# A minibinder on the strands and loops of a DUF4873 protein

The surface of the DUF4873 domain-containing protein covered by this binder consists of several strands and their adjoining loops. Arginines give it positive charge, alanine and glycine lie among them, and one loop presents a proline and a tryptophan beside acidic residues. The binder is an 86-residue miniprotein that meets this surface with its loops and its second helix.

Target sequence: MSYDGPALIGATPVRLRLAGRWEPIDGRYHWGGRVAPDPAIAQLVRAGRRDVRVTIADRSAPARLAEVDPWGGVRITGVGTPPWPAEEEDDDGAGSP

Starting binder: SEEERRYRRALRRLEAALEVLRENPDGEFELRNLNPDGDNEMPFPDGSFPGEPLLPYEDFKKFVEWFKNGGSRRYSYLQLRFRRRR

Modelled complex:
Amino acid sequence: MSYDGPALIGATPVRLRLAGRWEPIDGRYHWGGRVAPDPAIAQLVRAGRRDVRVTIADRSAPARLAEVDPWGGVRITGVGTPPWPAEEEDDDGAGSP
Amino acid sequence: SEEERRYRRALRRLEAALEVLRENPDGEFELRNLNPDGDNEMPFPDGSFPGEPLLPYEDFKKFVEWFKNGGSRRYSYLQLRFRRRR
């Protein structure tokens, strides 16, 4: 499952590229990707803030910001229900990508 | 440690690849993250998201300096492929 589009991190509008999958080792859905270069988000990371909420449309999920890359983008990760809608992927159908 | 050895091996490979790009100015390196934890997303210089990044000399140099200065150990499982632009 993947998402490429607009989002909010807190109140800051950003563009995200995200993907996720079920992790058999811990039995949880892991998702993550990258925030397109954004000075406000990079500054949050440099200031030591890591835990954020990601909002896509009307869905929100907790996430963690990680490193700032050489061009100003920021890695972002989460565990559990992802913030983007499944595109008619049936979550009754356990184990789908 | 094994993680530290892996990091240093990756750094040596990156530095060797940088030298290849210095000697081949029309070249690029395709970077693929083979992190066994499955978090294999790669950064792109312009915020672009499709595919694996193809980095010419100046962007590759920035990546190597960032990696050398402790940017992220998650890139210690990189695959590097040289490509020549046309």

All structures and outcomes here are computed rather than measured, with each change in binding reflecting how a structure prediction model rates that mutant's interface.

In the starting model, a long binder loop supplies D39 and E41, which form salt bridges with target R75 and R34, respectively. Further along it, P43 rests against target R34, D69 and W71, P45 against W71, and F49 against target residues 15 to 17. From the binder's second helix, F63 meets target W71 and W66 lies across target E67, D69 and P70.

Every mutation is in the binder. Each mutant is built from and compared with the reference, meaning the best design so far, and its mutations are carried forward only if it comes out ahead.

## The long loop and the second helix

P43->N is predicted to weaken binding. The proline lies against target R34, D69 and W71, whereas the asparagine mutant cannot be placed on the target with confidence. Proline both restricts the backbone and offers a compact nonpolar ring, and losing either property could be responsible.

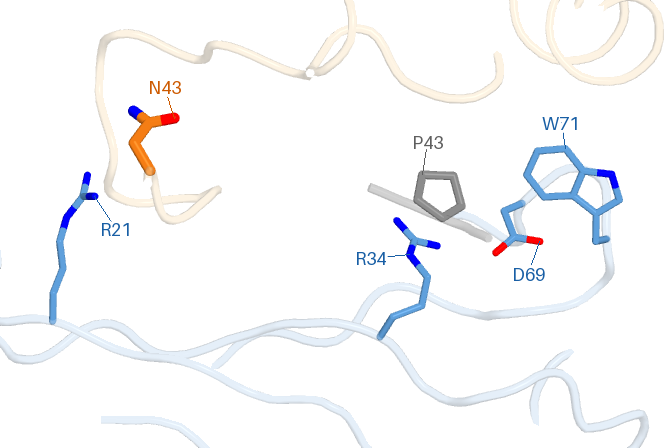
P43->N, overlaid on the reference pose near target R21, R34, D69 and W71, with the old side chain in gray, the new one in orange and target residues in blue. Here and below, any dashes link polar atoms that lie close in one sampled model; only those that persist from model to model count as bonds in the text.

The double mutant E41->Y, F63->T comes out far behind in the prediction. It gives up the glutamate that pairs with target R34 and the phenyl ring that touches target W71, and no reliable bound arrangement emerges. With both changed together, the cost cannot be assigned to either.

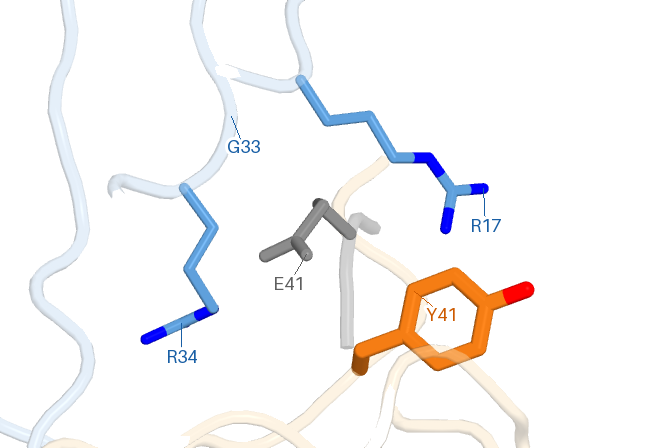
E41->Y in the double mutant, overlaid on the reference pose beside target R17, G33 and R34.

W66->L is predicted to be tolerated, scoring about level with the reference, and is not retained. The tryptophan covers target E67, D69 and P70 and hydrogen-bonds to the backbone of V68, while leucine only grazes target W71. Other contacts shift too: binder F44 and K62 reach target A36 and P70, respectively, as binder P43 leaves D69 and binder L55 leaves W71. The gains may offset the losses.

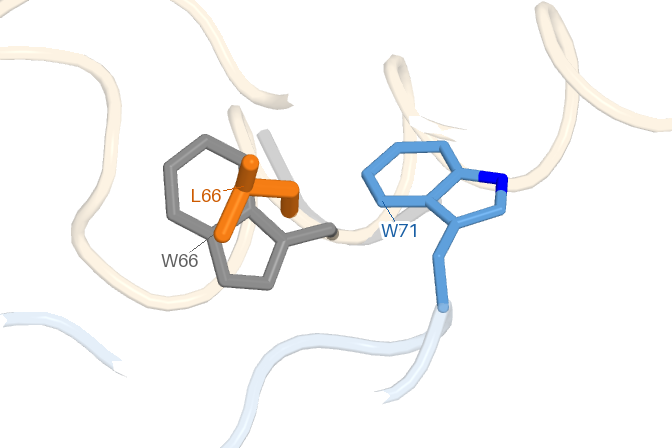
W66->L near target W71, with the earlier binder overlaid on the new pose.

Predicted affinity rises with G51->D, and this mutant becomes the reference. Glycine and aspartate alike make only marginal contact with target R17 from this loop position, but binder E41 now lies against that arginine. Extra negative charge may suit the basic neighbourhood, or replacing glycine may steady the loop. The aspartate forms no salt bridge of its own with the target.

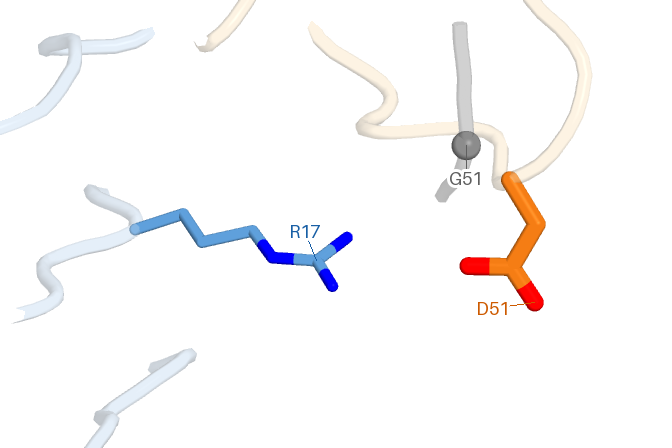
G51->D beside target R17.

S72->N scores below the reference. In the loop after the second helix, both side chains touch target E67 and hydrogen-bond to it. The visible difference is elsewhere, as binder W66 loses its packing against target V68, so the larger amide may disturb the seating of the nearby helix.

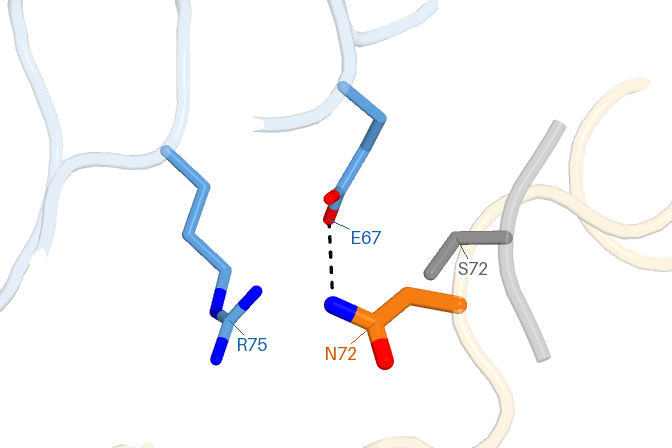
S72->N with target E67 and R75.

Together, F44->S and E52->A are predicted to strengthen binding, and both are carried forward. Neither loop position does much at the interface before or after: residue 44 brushes target W71 and residue 52 has no lasting partner. Binder F49 gains contact with target D4, while binder D39 loses its salt bridge to R75 and binder K62 its contact with W71. These contacts do not readily explain the gain.

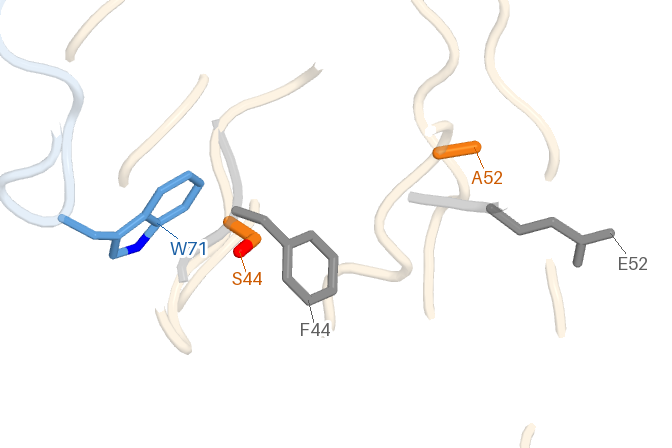
F44->S and E52->A, shown with target W71.

## Around target R17 and W71

E41->Q leaves predicted affinity essentially unchanged, so the reference keeps glutamate. In this reference, the glutamate's salt bridge is with target R17. Glutamine forfeits the charge pair but still lies against R17 and also reaches target R34, which suggests that a negative charge is dispensable here.

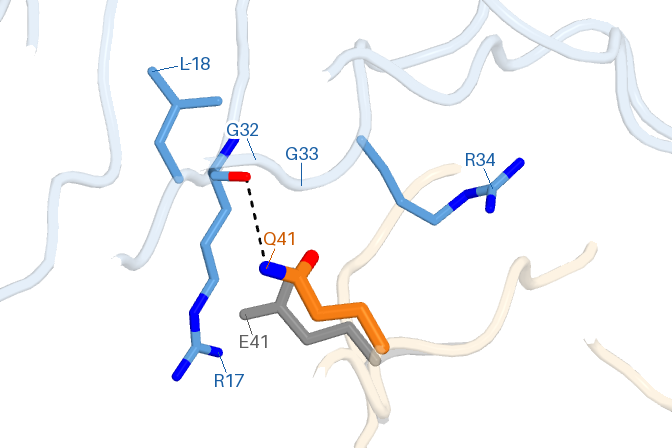
E41->Q among target R17, L18, G32, G33 and R34.

Combining M42->D with P45->I is predicted to be severely damaging. The methionine only skims target R34 and the proline sits against target W71; the mutant has no dependable pose from which to read new contacts. Loss of the proline ring is a plausible cause, but the new charge at position 42 could also contribute.

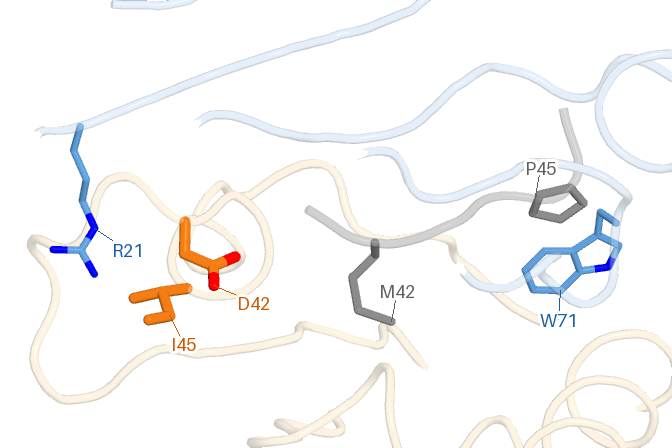
M42->D and P45->I, overlaid on the reference pose with target R21 and W71.

With D59->M, in the second helix, predicted affinity falls. Aspartate both touches target W71 and hydrogen-bonds to it, whereas methionine keeps only the packing. A tryptophan has hydrogen-bonding capacity as well as a nonpolar face, and a polar partner appears useful on this side of it.

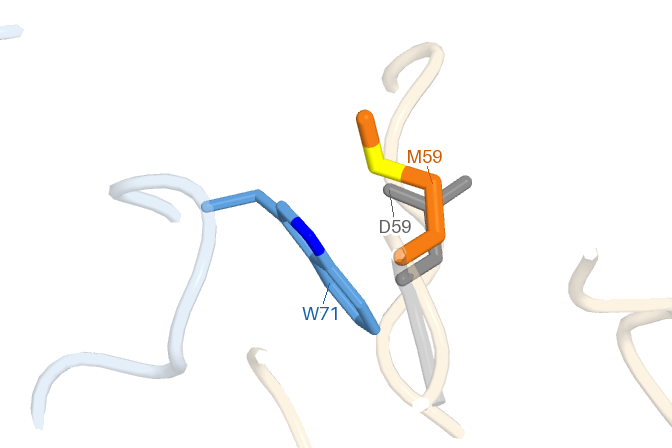
D59->M next to target W71.

E41->Y, this time alone, comes out ahead in the prediction and enters the reference. Tyrosine trades the salt bridge with target R17 for broader packing along R17, L18 and A19. The salt bridge from binder D39 to target R75 returns, and binder F49 moves from target D4, R15 and L16 to V35. A flat ring covering the strand seems worth more than the charge pair. This casts suspicion on F63->T in the earlier double mutant, although the background has since changed.

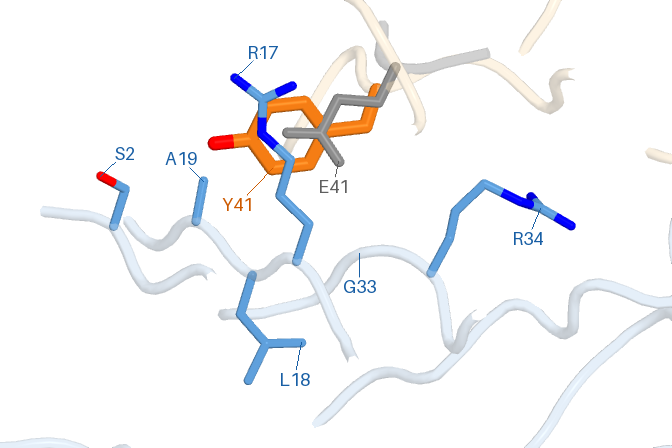
E41->Y with target R17, L18, A19, G33 and R34.

P45->W scores far below the reference. The proline's contact with target W71 gives way to a complex too uncertain to interpret. Although two tryptophans can stack, the bulky replacement may not fit here, and it cannot constrain the loop as proline does.

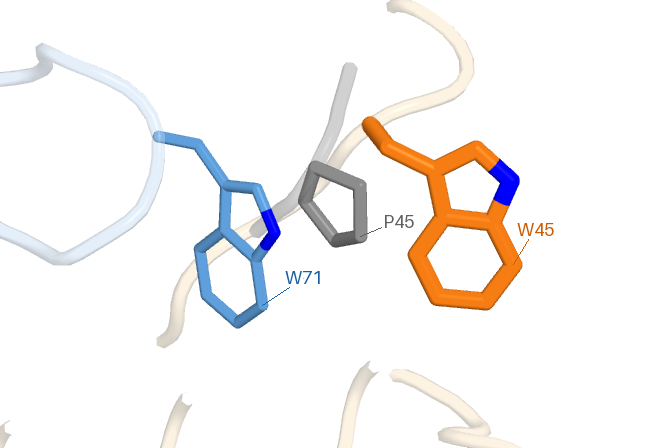
P45->W, overlaid on the reference pose beside target W71.

Pairing the reversal Y41->E with S44->A is predicted to weaken binding. Glutamate recovers its salt bridge to target R17 but no longer covers L18 and A19, and alanine, like serine, hardly meets target W71. Among other shifts, binder F49 loses a backbone hydrogen bond to R17. The result agrees with a preference for tyrosine at 41, though an effect of the alanine cannot be excluded.

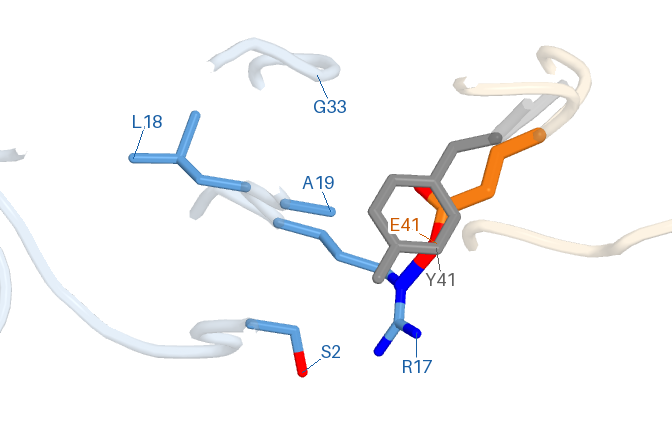
Y41->E with target S2, R17, L18, A19 and G33.

Predicted affinity falls sharply with K62->M. The lysine, on the second helix, lies against target W71; methionine keeps that contact and adds target P70. Elsewhere binder L55 gains contact with W71, binder D59 loses its packing there, and binder D39 loses its salt bridge to target R75. Lysine may help position D59, about one helical turn away, but the contacts do not fully account for so large a drop.

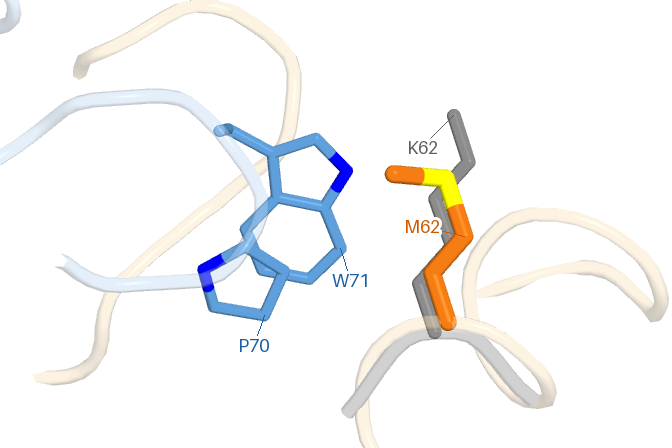
K62->M beside target P70 and W71.

## The middle of the long loop

P43->I comes out far behind in the prediction. Isoleucine preserves the contacts with target D69 and W71 but loses the one with R34. New hydrogen bonds, from binder Y41 to target R17 and from the backbone of binder M42 to R34, do not compensate. Nonpolar character alone seems insufficient at this position.

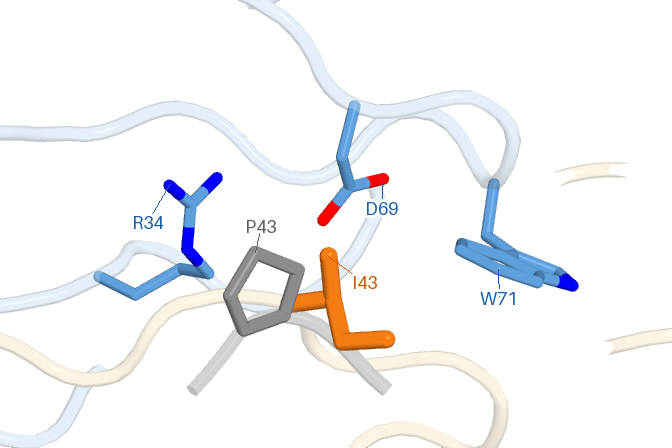
P43->I among target R34, D69 and W71.

P43->T is also predicted to be severely damaging. Threonine hydrogen-bonds to target D69 and touches target P37, in place of the proline's packing against R34, D69 and W71. An amide, a branched hydrocarbon and a small alcohol all score below proline, which points to its ring shape or backbone restraint as the useful feature.

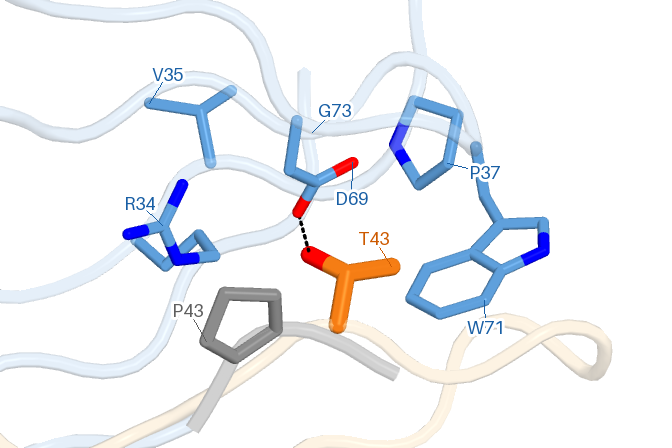
P43->T with target R34, P37, D69 and W71.

The P45->V mutant scores far below the reference. Valine is close to proline in size, yet where proline rests on target W71, the model now finds no convincing placement for the binder. Excess bulk cannot explain both this result and the one for tryptophan. A need for proline's backbone geometry would fit both, as well as the double mutant carrying isoleucine.

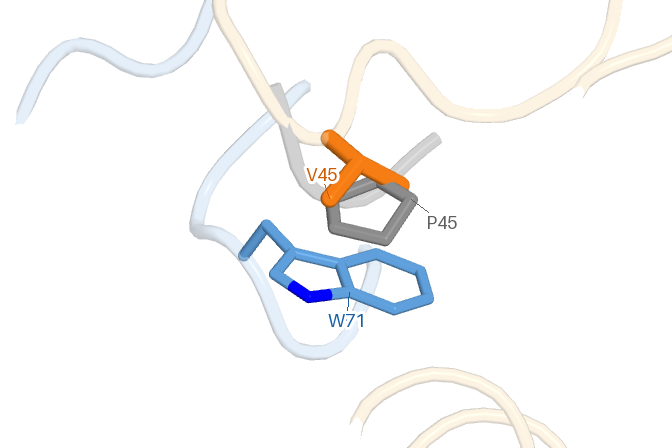
P45->V, overlaid on the reference pose near target W71.

## The loop flanks and the target's strands

F49->L with P50->Q is predicted to weaken binding. Phenylalanine lies against target R34, V35 and A36 while its backbone hydrogen-bonds to target R17; leucine merely rests against R17. Glutamine loses the proline's faint contact with that arginine. Binder D39 also loses its salt bridge and binder D59 its packing, so the disturbance may be widespread, and neither mutation can be singled out.

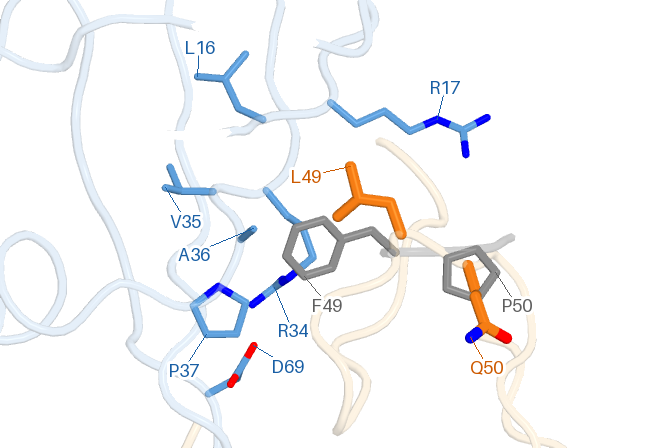
F49->L and P50->Q with target R17, R34, V35 and A36.

D39->F comes out behind in the prediction. Aspartate touches target G32, hydrogen-bonds to the backbone of G33 and pairs with R75. Phenylalanine instead spreads over target A19, G20, R21, H30, W31 and G32. The wider footprint may fail to repay the lost polar interactions because the ring is too large to sit comfortably.

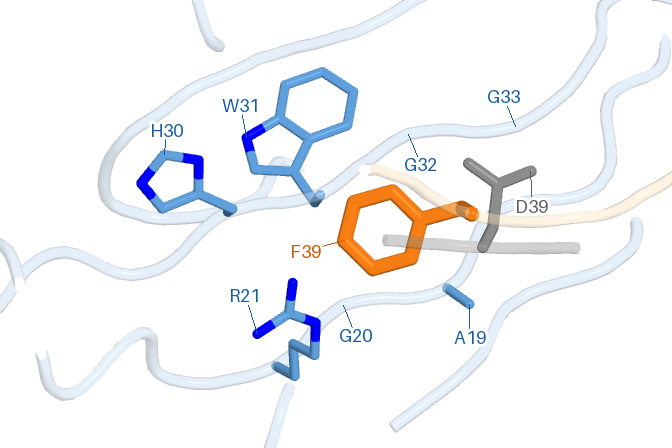
D39->F among target A19, G20, R21, H30, W31, G32 and G33.

D39->V with F49->R is predicted to be advantageous, and both mutations pass into the reference. Valine also gives up the aspartate's polar interactions, but sits compactly against target A19 and G32. The new arginine makes no persistent target contact. Instead, binder G47 forms a backbone hydrogen bond to target R17 and binder P50 settles against the same residue. The gain could come from the fit of the valine, the rearranged loop, or both.

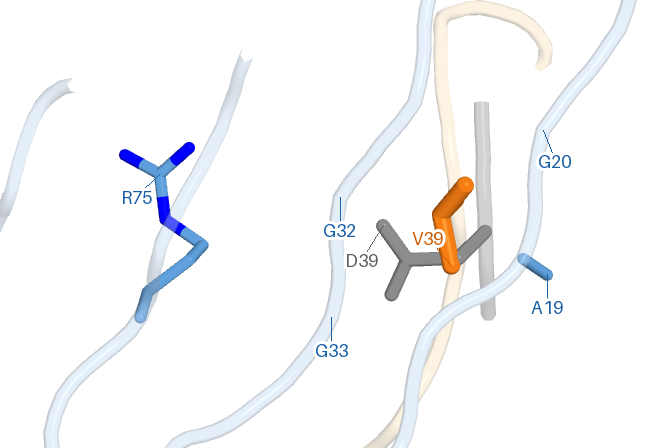
D39->V with target A19, G20, G32, G33 and R75.

## The interface as a whole

This last mutant is the best design of the series and comes out far ahead of the start in the prediction, with a confidently modelled interface. It carries D39->V, E41->Y, F44->S, F49->R, G51->D and E52->A.

Final binder: SEEERRYRRALRRLEAALEVLRENPDGEFELRNLNPDGVNYMPSPDGSRPDAPLLPYEDFKKFVEWFKNGGSRRYSYLQLRFRRRR

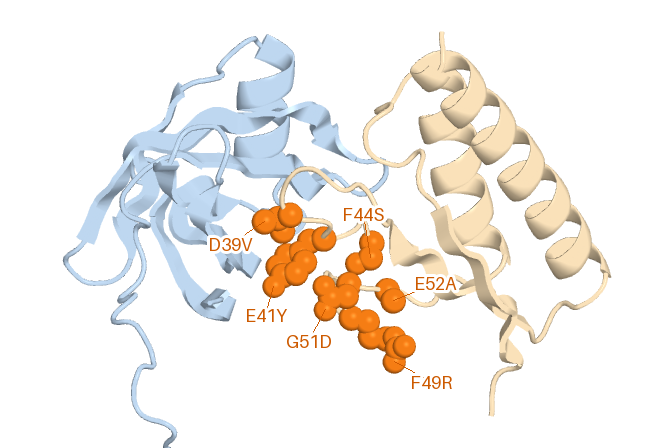
The final complex, with the target in pale blue, the binder in pale orange and the side chains that differ from the start as orange spheres.

Around target W71, the predictions favor prolines at binder positions 43 and 45, supported by the charged helix residues D59 and K62. Every mutant that replaces either proline falls behind, as does methionine at 59 or 62. Binder F63 is prudent to keep, although it is never changed alone. Beside target E67, serine is preferred to asparagine at binder position 72, while binder W66 tolerates leucine despite its broad contacts.

Over the strands, the predictions favor tyrosine at binder position 41, where it finally covers target R17, L18, A19, G33 and R34. At position 39 they favor compact valine, at least alongside arginine at 49, and disfavor phenylalanine. At the margins they favor aspartate at 51 and the combination of serine at 44 with alanine at 52.

The predictions thus argue against removing the central prolines, against making the helix's charged partners of W71 nonpolar, and against assuming that each target arginine needs a salt bridge. They favor a well-shaped loop whose side chains fit the surface beneath it.